# Mutating a minibinder against a RelE/ParE family toxin

The target is a bacterial type II toxin-antitoxin system toxin of the RelE/ParE family.

Target sequence: MFCIFTAQAETDLESIADYIALDNPARALSFVQEIRERCRHIAHAPRGYPLAPEYGEDIRKLPFGNYLILYTLQADDIVILHIPHSARDLPVHS

Starting binder sequence: DEEADLAMLLRLMIRRAERQGTASPEEAARRLERRFEDQVARGPNAPEVARILEALRRVIRRMLR

The predicted pose of the binder on its target:
């Protein structure tokens, strides 16, 4: 079972790293590596994380720090779709 | 995957230097290398950080040739 990052998920990772690297490039690296390792751990229980219907059909969510890892299962692969900041885009209409 | 992540970080630092007009790609890479070198100097994790630093140097050679 492979963990695949979409182009959007890679863009999200780069944005996260760019933000952290303003002050701490080494921490930007370690944080990206932590996200990737956490994503690989999904393979231990691919269906063990809650469905996130607010983001789409068959999308699951995995919290990581202040971020939310959104993924789906495609055949035998874990597909990482987006990594939004969990508090940054709070709904205007609550 | 570590070298892929280091390549991404290096690319980000080069892009920032370009946006700011502050350094060449080679100088941006040297600044990033220095940040990791400073981490080696701070504590008992020197062997792990030294390994990462060697990997960063490989990435720099690959990307800036």
């Amino acid at each position: 079972m492979f963990c695949i990052f979409t182009a959007q998920a890679e863009t999200d990772l780069e944005s996260i790293a760019d933000y952290i690297a303003l002050d701490n490039p080494a921490r930007a690296l370690s944080f990206v590596q932590e996200i990737r390792e956490r994503c690989r751990h999904i393979a231990h229980a691919p269906r063990g994380y809650p469905l996130a219907p607010e983001y789409g059909e068959d999308i699951r969510k995995l919290p990581f720090g202040n971020y939310l890892i959104l993924y789906t299962l495609q055949a035998d692969d874990i597909v990482i779709l987006h990594i939004p900041h969990s508090a940054r885009d709070l709904p205007v209409h609550s | 995957d570590e070298e892929a992540d280091l390549a991404m970080l290096l690319r980000l630092m080069i892009r920032r230097a370009e946006r700011q007009g502050t350094a060449s790609p080679e100088e941006a890479a040297r600044r990033l290398e220095r940040r990791f070198e400073d981490q080696v100097a701070r504590g008992p994790n020197a062997p792990e950080v030294a390994r990462i630093l060697e990997a960063l140097r490989r990435v720099i050679r690959r990307m800036l040739r």

Nothing here is measured: every structure and every effect on binding is a computer prediction.

## The ends of the contact surface

Problem: Would you say the binder with R16->H + I52->Y is predicted to hold the target more tightly or more loosely than the starting design?

Solution: Far more tightly, by prediction. In binder helix 1, R16 forms a salt bridge with target D18 and hydrogen bonds to its backbone. The shorter H16 also hydrogen bonds to D18 and stays against target L22. In helix 3, I52 only grazes target L29, whereas Y52 rests on target L29 and S30, and binder V49 now meets target A26. Either mutation could carry the gain, and both enter the working design.

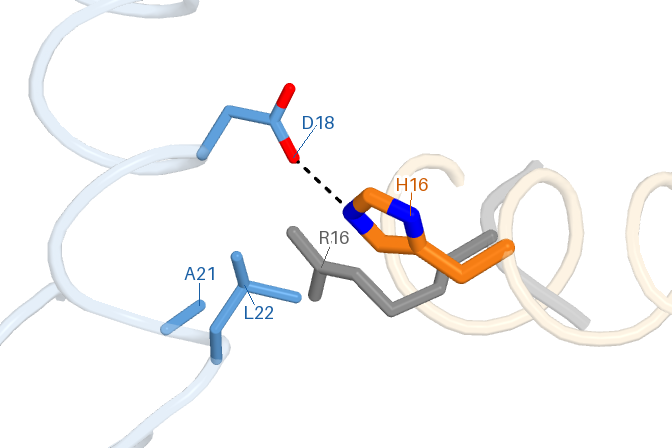
R16->H beside target D18, A21 and L22, with the old side chain gray, the new one orange and target residues blue. The close-ups each come from a single predicted structure, whose polar contacts are dashed; the text follows the consensus of the predictions, so the two can differ.

Problem: How would D1->S change the interaction?

Solution: It is predicted to strengthen it, and S1 is kept. Both side chains, at the binder's N-terminus, merely brush target Q33. Elsewhere, binder M13 gains contact with target A21 and binder F36 with target L29, while binder V49 leaves target A26. The benefit may therefore be indirect.

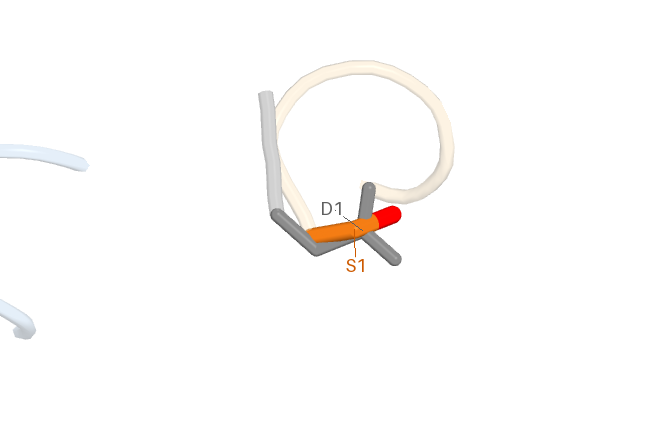
D1->S, with no target residue near enough to draw.

Problem: Up, down or flat: predicted binding after E2->P?

Solution: Down, so E2 stays. The glutamate skims target Q33, and proline skims target L29 and Q33, which explains little. Proline's restricted backbone may disturb the start of helix 1.

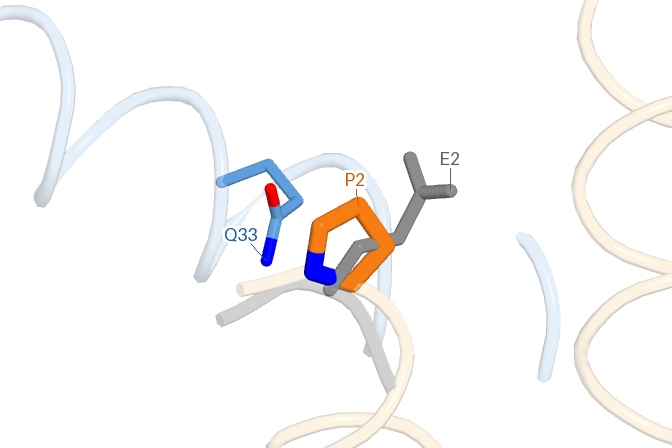
E2->P near target Q33.

## Side chains facing the target's helices

Problem: Had the binder carried F36->M, would we expect it to hold on more firmly?

Solution: No, far less firmly in the model. From helix 2, F36 covers target P25, A26 and L29, while methionine hardly reaches A26. This nonpolar patch seems to suit a broad ring better than a flexible chain. F36 stays.

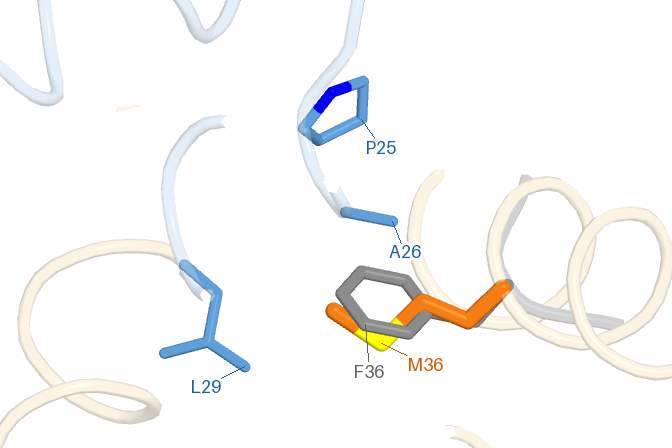
F36->M beside target P25, A26 and L29.

Problem: Can you tell whether D5->V + L12->K gives tighter or looser predicted binding than the working design?

Solution: Much looser, and the pair is dropped. In helix 1, D5 hydrogen bonds to target Q33 and forms a salt bridge with target R36, while L12 lies against target E14, A17 and D18. Valine cannot make those polar bonds, and lysine brings charge to a packing position. The variant has no reliable placement, so blame cannot be assigned.

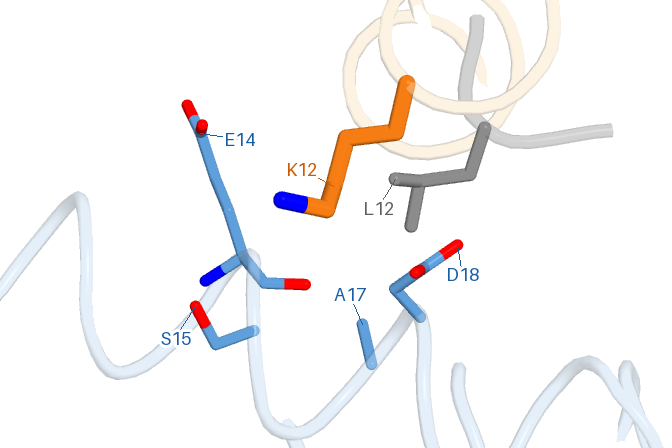
L12->K near target E14, S15, A17 and D18.

Problem: What would L12->W + F36->M do to the interaction?

Solution: It is predicted to weaken it greatly, and neither is kept. The pair alters both the helix 1 packing around target A17 and the helix 2 packing around target A26, and the model finds no convincing arrangement. F36->M is already costly alone, so we learn little about tryptophan.

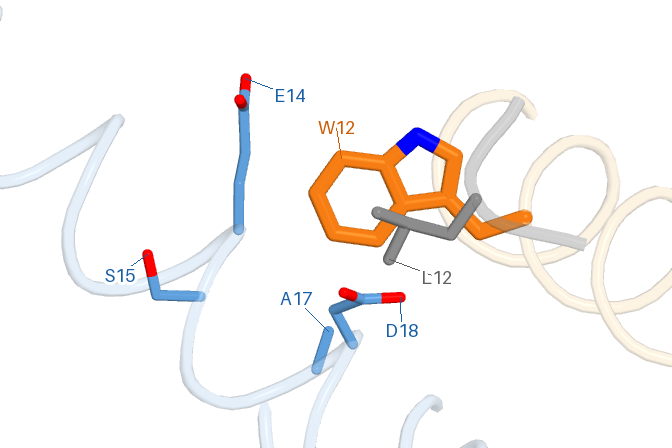
L12->W near target E14, S15, A17 and D18.

Problem: Does predicted binding rise, fall or stay level after L32->F?

Solution: It falls sharply, so L32 stays. Both residues reach target P25 from helix 2, but helix 1 responds. Binder L9 trades P25 for target A17, A28 and L29, while binder L12 and M13 lose target A17 and A21, respectively. The larger ring may push its neighbors out of position.

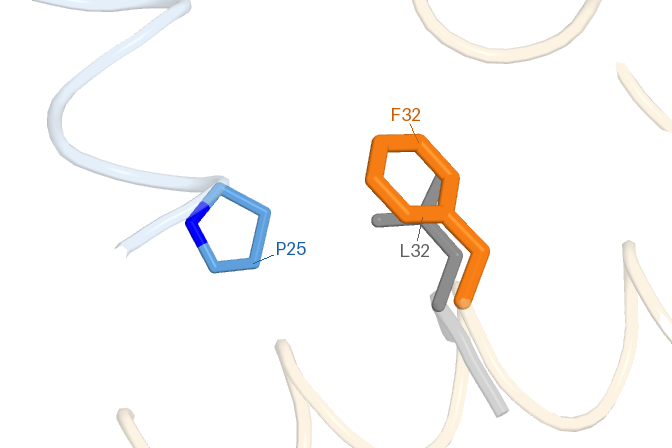
L32->F beside target P25.

Problem: With M13->V, would the modelled grip be firmer?

Solution: No, far less firm. M13 extends from helix 1 to target A21. Valine makes no lasting contact, and binder M8 also loses target A17. Valine is probably too short, and its branching near the backbone is generally unfavorable in helices. M13 stays.

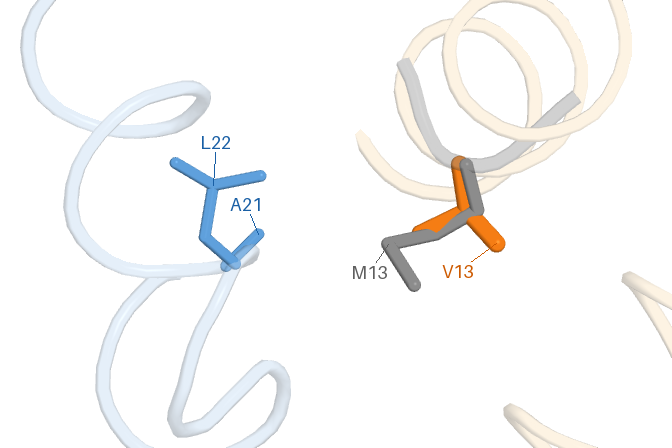
M13->V near target A21 and L22.

Problem: Would you expect E48->N to bind more tightly or more loosely than the working design?

Solution: More loosely, the model says, so E48 remains. This helix 3 glutamate only grazes target S30, and asparagine has no steady partner on the target. So small a change in contact does not explain the loss.

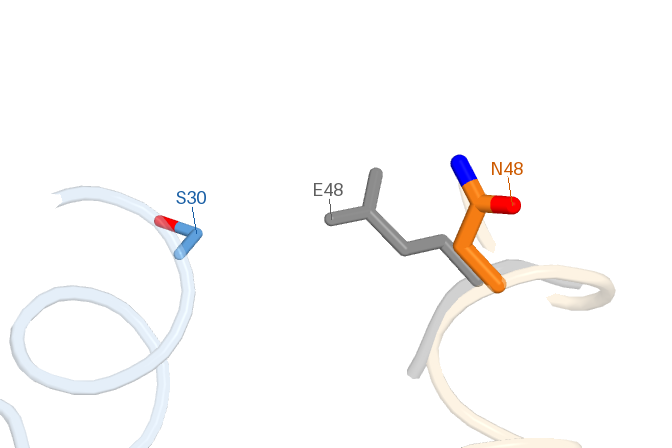
E48->N near target S30.

Problem: How would M8->L affect the interaction?

Solution: It would greatly weaken predicted binding, and it is discarded. M8, in helix 1, lies against target E14 and A17. With leucine, the binder cannot be placed reliably. Both residues are nonpolar, so the trouble may be leucine's shorter, more crowded shape.

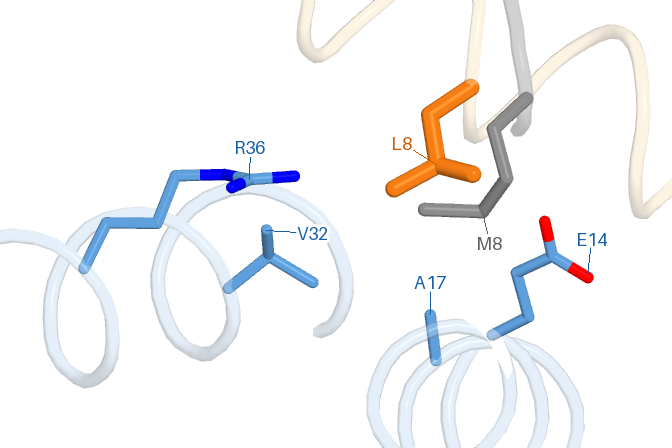
M8->L among target E14, A17, V32 and R36.

Problem: Up, down or flat: computed binding after L32->F + Y52->F?

Solution: Far down, and both are dropped. Binder L32 normally meets target P25, and binder Y52 meets target L29 and S30. The variant gives no trustworthy structure for comparison. Since L32->F is damaging alone, this trial cannot tell us what the tyrosine hydroxyl contributes.

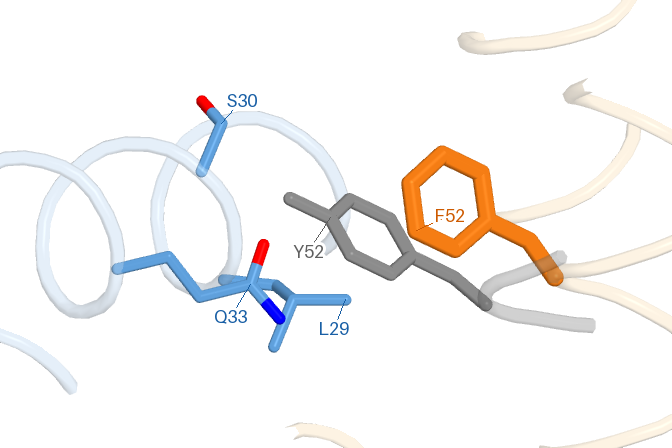
Y52->F near target L29, S30 and Q33.

Problem: Had L12->F been made, would the predicted hold be firmer?

Solution: No, much less firm, so L12 stays. Leucine touches target E14, A17 and D18, whereas phenylalanine lies toward target D18, A21 and L22. Binder H16 loses its hydrogen bond to D18, and binder M8 loses A17. The ring appears to intrude on the surface that H16 uses.

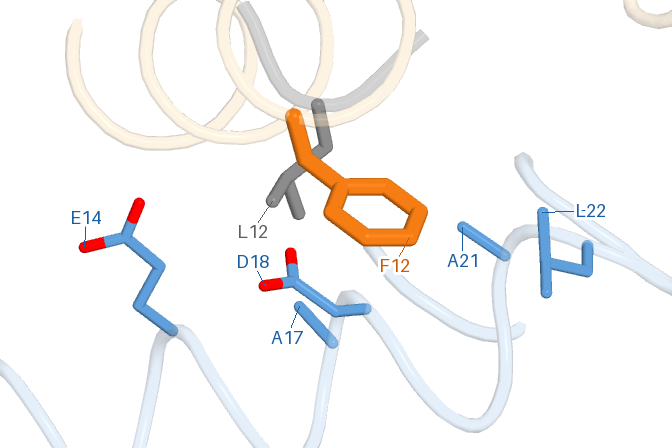
L12->F beside target E14, A17, D18, A21 and L22.

Problem: Could you say whether Y52->F alone tightens or loosens predicted binding?

Solution: It loosens it greatly, and Y52 is retained. Phenylalanine keeps target L29 and S30 and adds target A26, which binder V49 also reaches. However, binder M13 loses target A21, and binder F36 loses target L29. Only a hydroxyl is removed, so that group may help seat the binder, although no hydrogen bond from it to the target is seen.

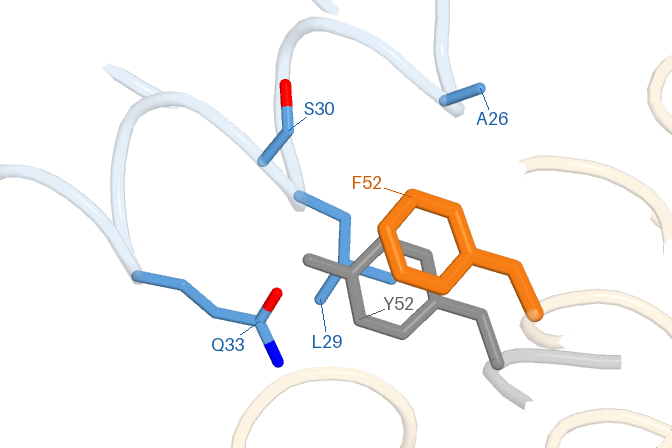
Y52->F beside target A26, L29, S30 and Q33.

Problem: How would H16->I change the interaction?

Solution: It is predicted to weaken it severely, so H16 stays. Histidine hydrogen bonds to target D18 while resting on target L22. The isoleucine variant has no dependable placement, plausibly because a nonpolar side chain offers the aspartate no partner.

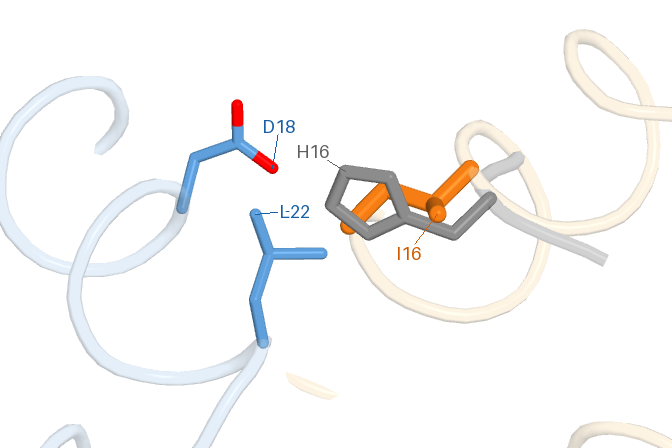
H16->I near target D18 and L22.

Problem: Higher, lower or level: predicted binding after E18->R + Y52->I?

Solution: Lower, and neither is kept. Binder position 18, in helix 1, has no lasting target contact with either side chain. I52 holds target L29 but gives up target S30. Binder D5 also loses its hydrogen bond to target Q33, and binder M8 and F36 lose target A17 and P25, respectively. The missing tyrosine is a plausible cause, but the charge reversal could add to the loss or soften it.

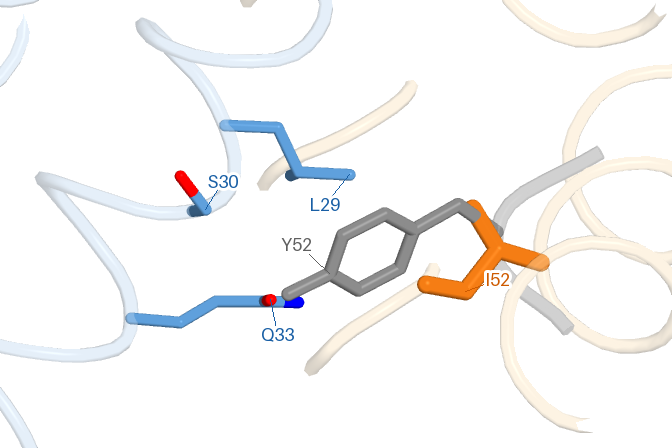
Y52->I near target L29, S30 and Q33.

## The turn between the target's helices

Problem: Given R35->L, would the binder be expected to hold on more firmly?

Solution: No, the predicted hold is far weaker. R35 reaches from helix 2 to hydrogen bond with the backbone of target D23 and lies against target P25. Leucine does neither, and P25 loses binder F36 while gaining binder M13. This site seems to need a long side chain with a polar tip. R35 stays.

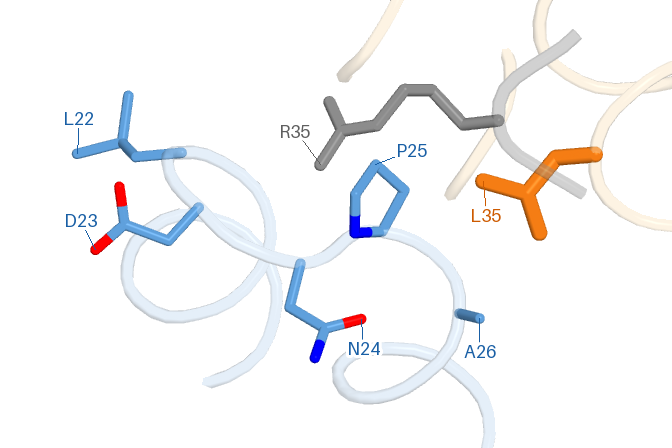
R35->L near target L22, D23, N24, P25 and A26.

## The face of binder helix 1

Problem: Would you judge L12->N to give tighter or looser modelled binding than the working design?

Solution: Far looser, so L12 remains. Asparagine hydrogen bonds to target E14 and D18 but lacks leucine's contact with target A17. Binder M8 loses A17 too, and binder F36 loses target L29, though binder V49 gains target A26. Exposed polar groups already bond with water, so the new bonds probably fail to repay the lost packing.

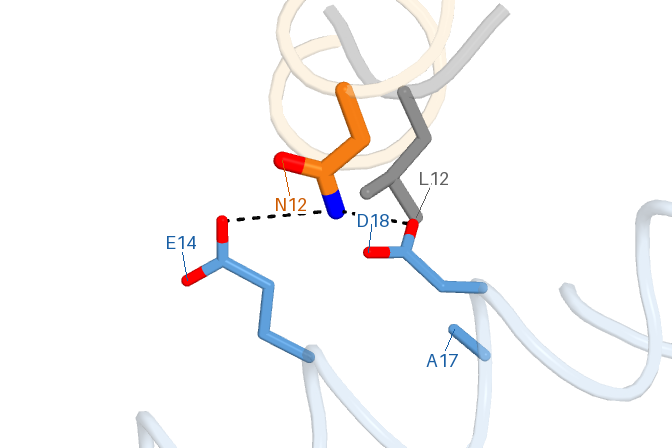
L12->N beside target E14, A17 and D18.

Problem: What would M8->E do to the interaction?

Solution: It is predicted to strengthen it, and E8 joins the working design. Where methionine lies on target E14 and A17, glutamate rests on target V32 and forms a salt bridge with target R36, and the whole binder shifts. Binder D5 gives up its own bridge to R36 and settles against target Q33. Binder L9 moves from target P25 to target A28 and L29, and binder L12 leaves A17. Unlike leucine, glutamate offers a slender stem ending in a negative charge, which may suit a valine next to an arginine.

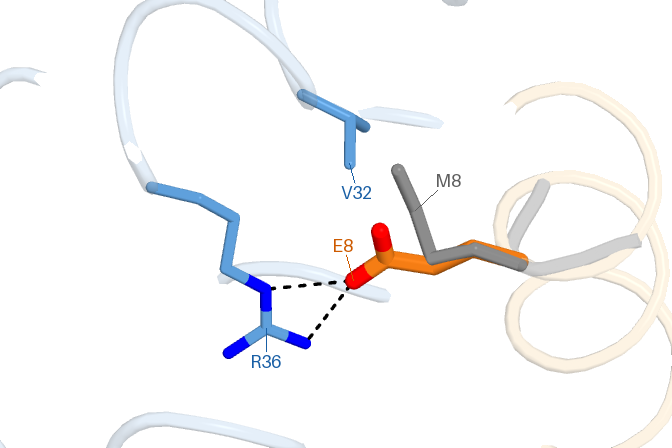
M8->E beside target V32 and R36, with the old binder laid onto the new pose.

Problem: Up, down or flat: expected binding after L9->Y?

Solution: Steeply down, so L9 stays. Tyrosine keeps leucine's contacts with target A28 and L29 and adds a hydrogen bond to the backbone of target P25, but binder E8 loses target V32. The extra bulk may keep helix 1 from sitting closely.

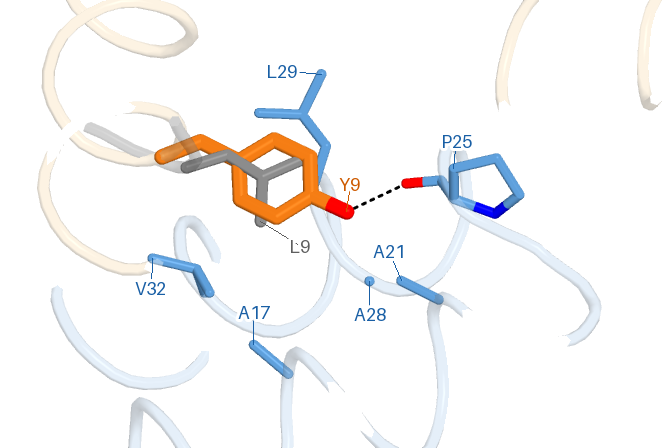
L9->Y among target P25, A28, L29 and V32.

## The interface as a whole

The best design carries D1->S + M8->E + R16->H + I52->Y. It is predicted to bind far better than the start, and its interface is modelled with confidence.

Final binder sequence: SEEADLAELLRLMIRHAERQGTASPEEAARRLERRFEDQVARGPNAPEVARYLEALRRVIRRMLR

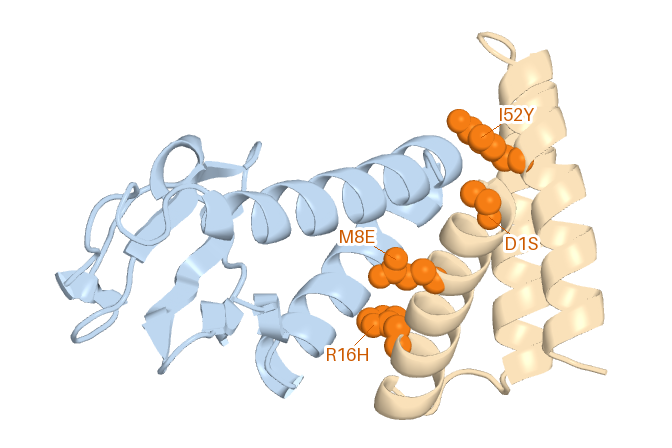
The final complex, with the target pale blue, the binder pale orange and side chains that differ from the start as orange spheres.

What does this target want from a binder? On the nonpolar patch at target P25, A26 and L29, the predictions favor aromatic rings: binder F36, and binder Y52 with its hydroxyl intact. Along binder helix 1, they favor medium-sized nonpolar side chains. In the final pose, L9 meets target A28 and L29, L12 meets target L13, E14 and V32, and the longer M13 reaches target A17 and D18.

Around that core, the predictions favor polar partners for the target's charges. Binder E8 pairs with target R36, binder R35 pairs with target D18, and binder H16 now rests against target S15 and D18. Binder R19 also bridges to target E14, and binder Q39 and R42 hydrogen bond around the turn at target N24, though no trial tests these positions. Serine is favored over aspartate at the binder's N-terminus.

The predictions argue against larger rings at binder positions 9, 12 and 32, asparagine at 12, proline at 2, asparagine at 48, and the branched nonpolar replacements tried at 8, 13, 16 and 35. They also suggest that a new hydrogen bond is a poor trade when neighboring side chains lose their packing.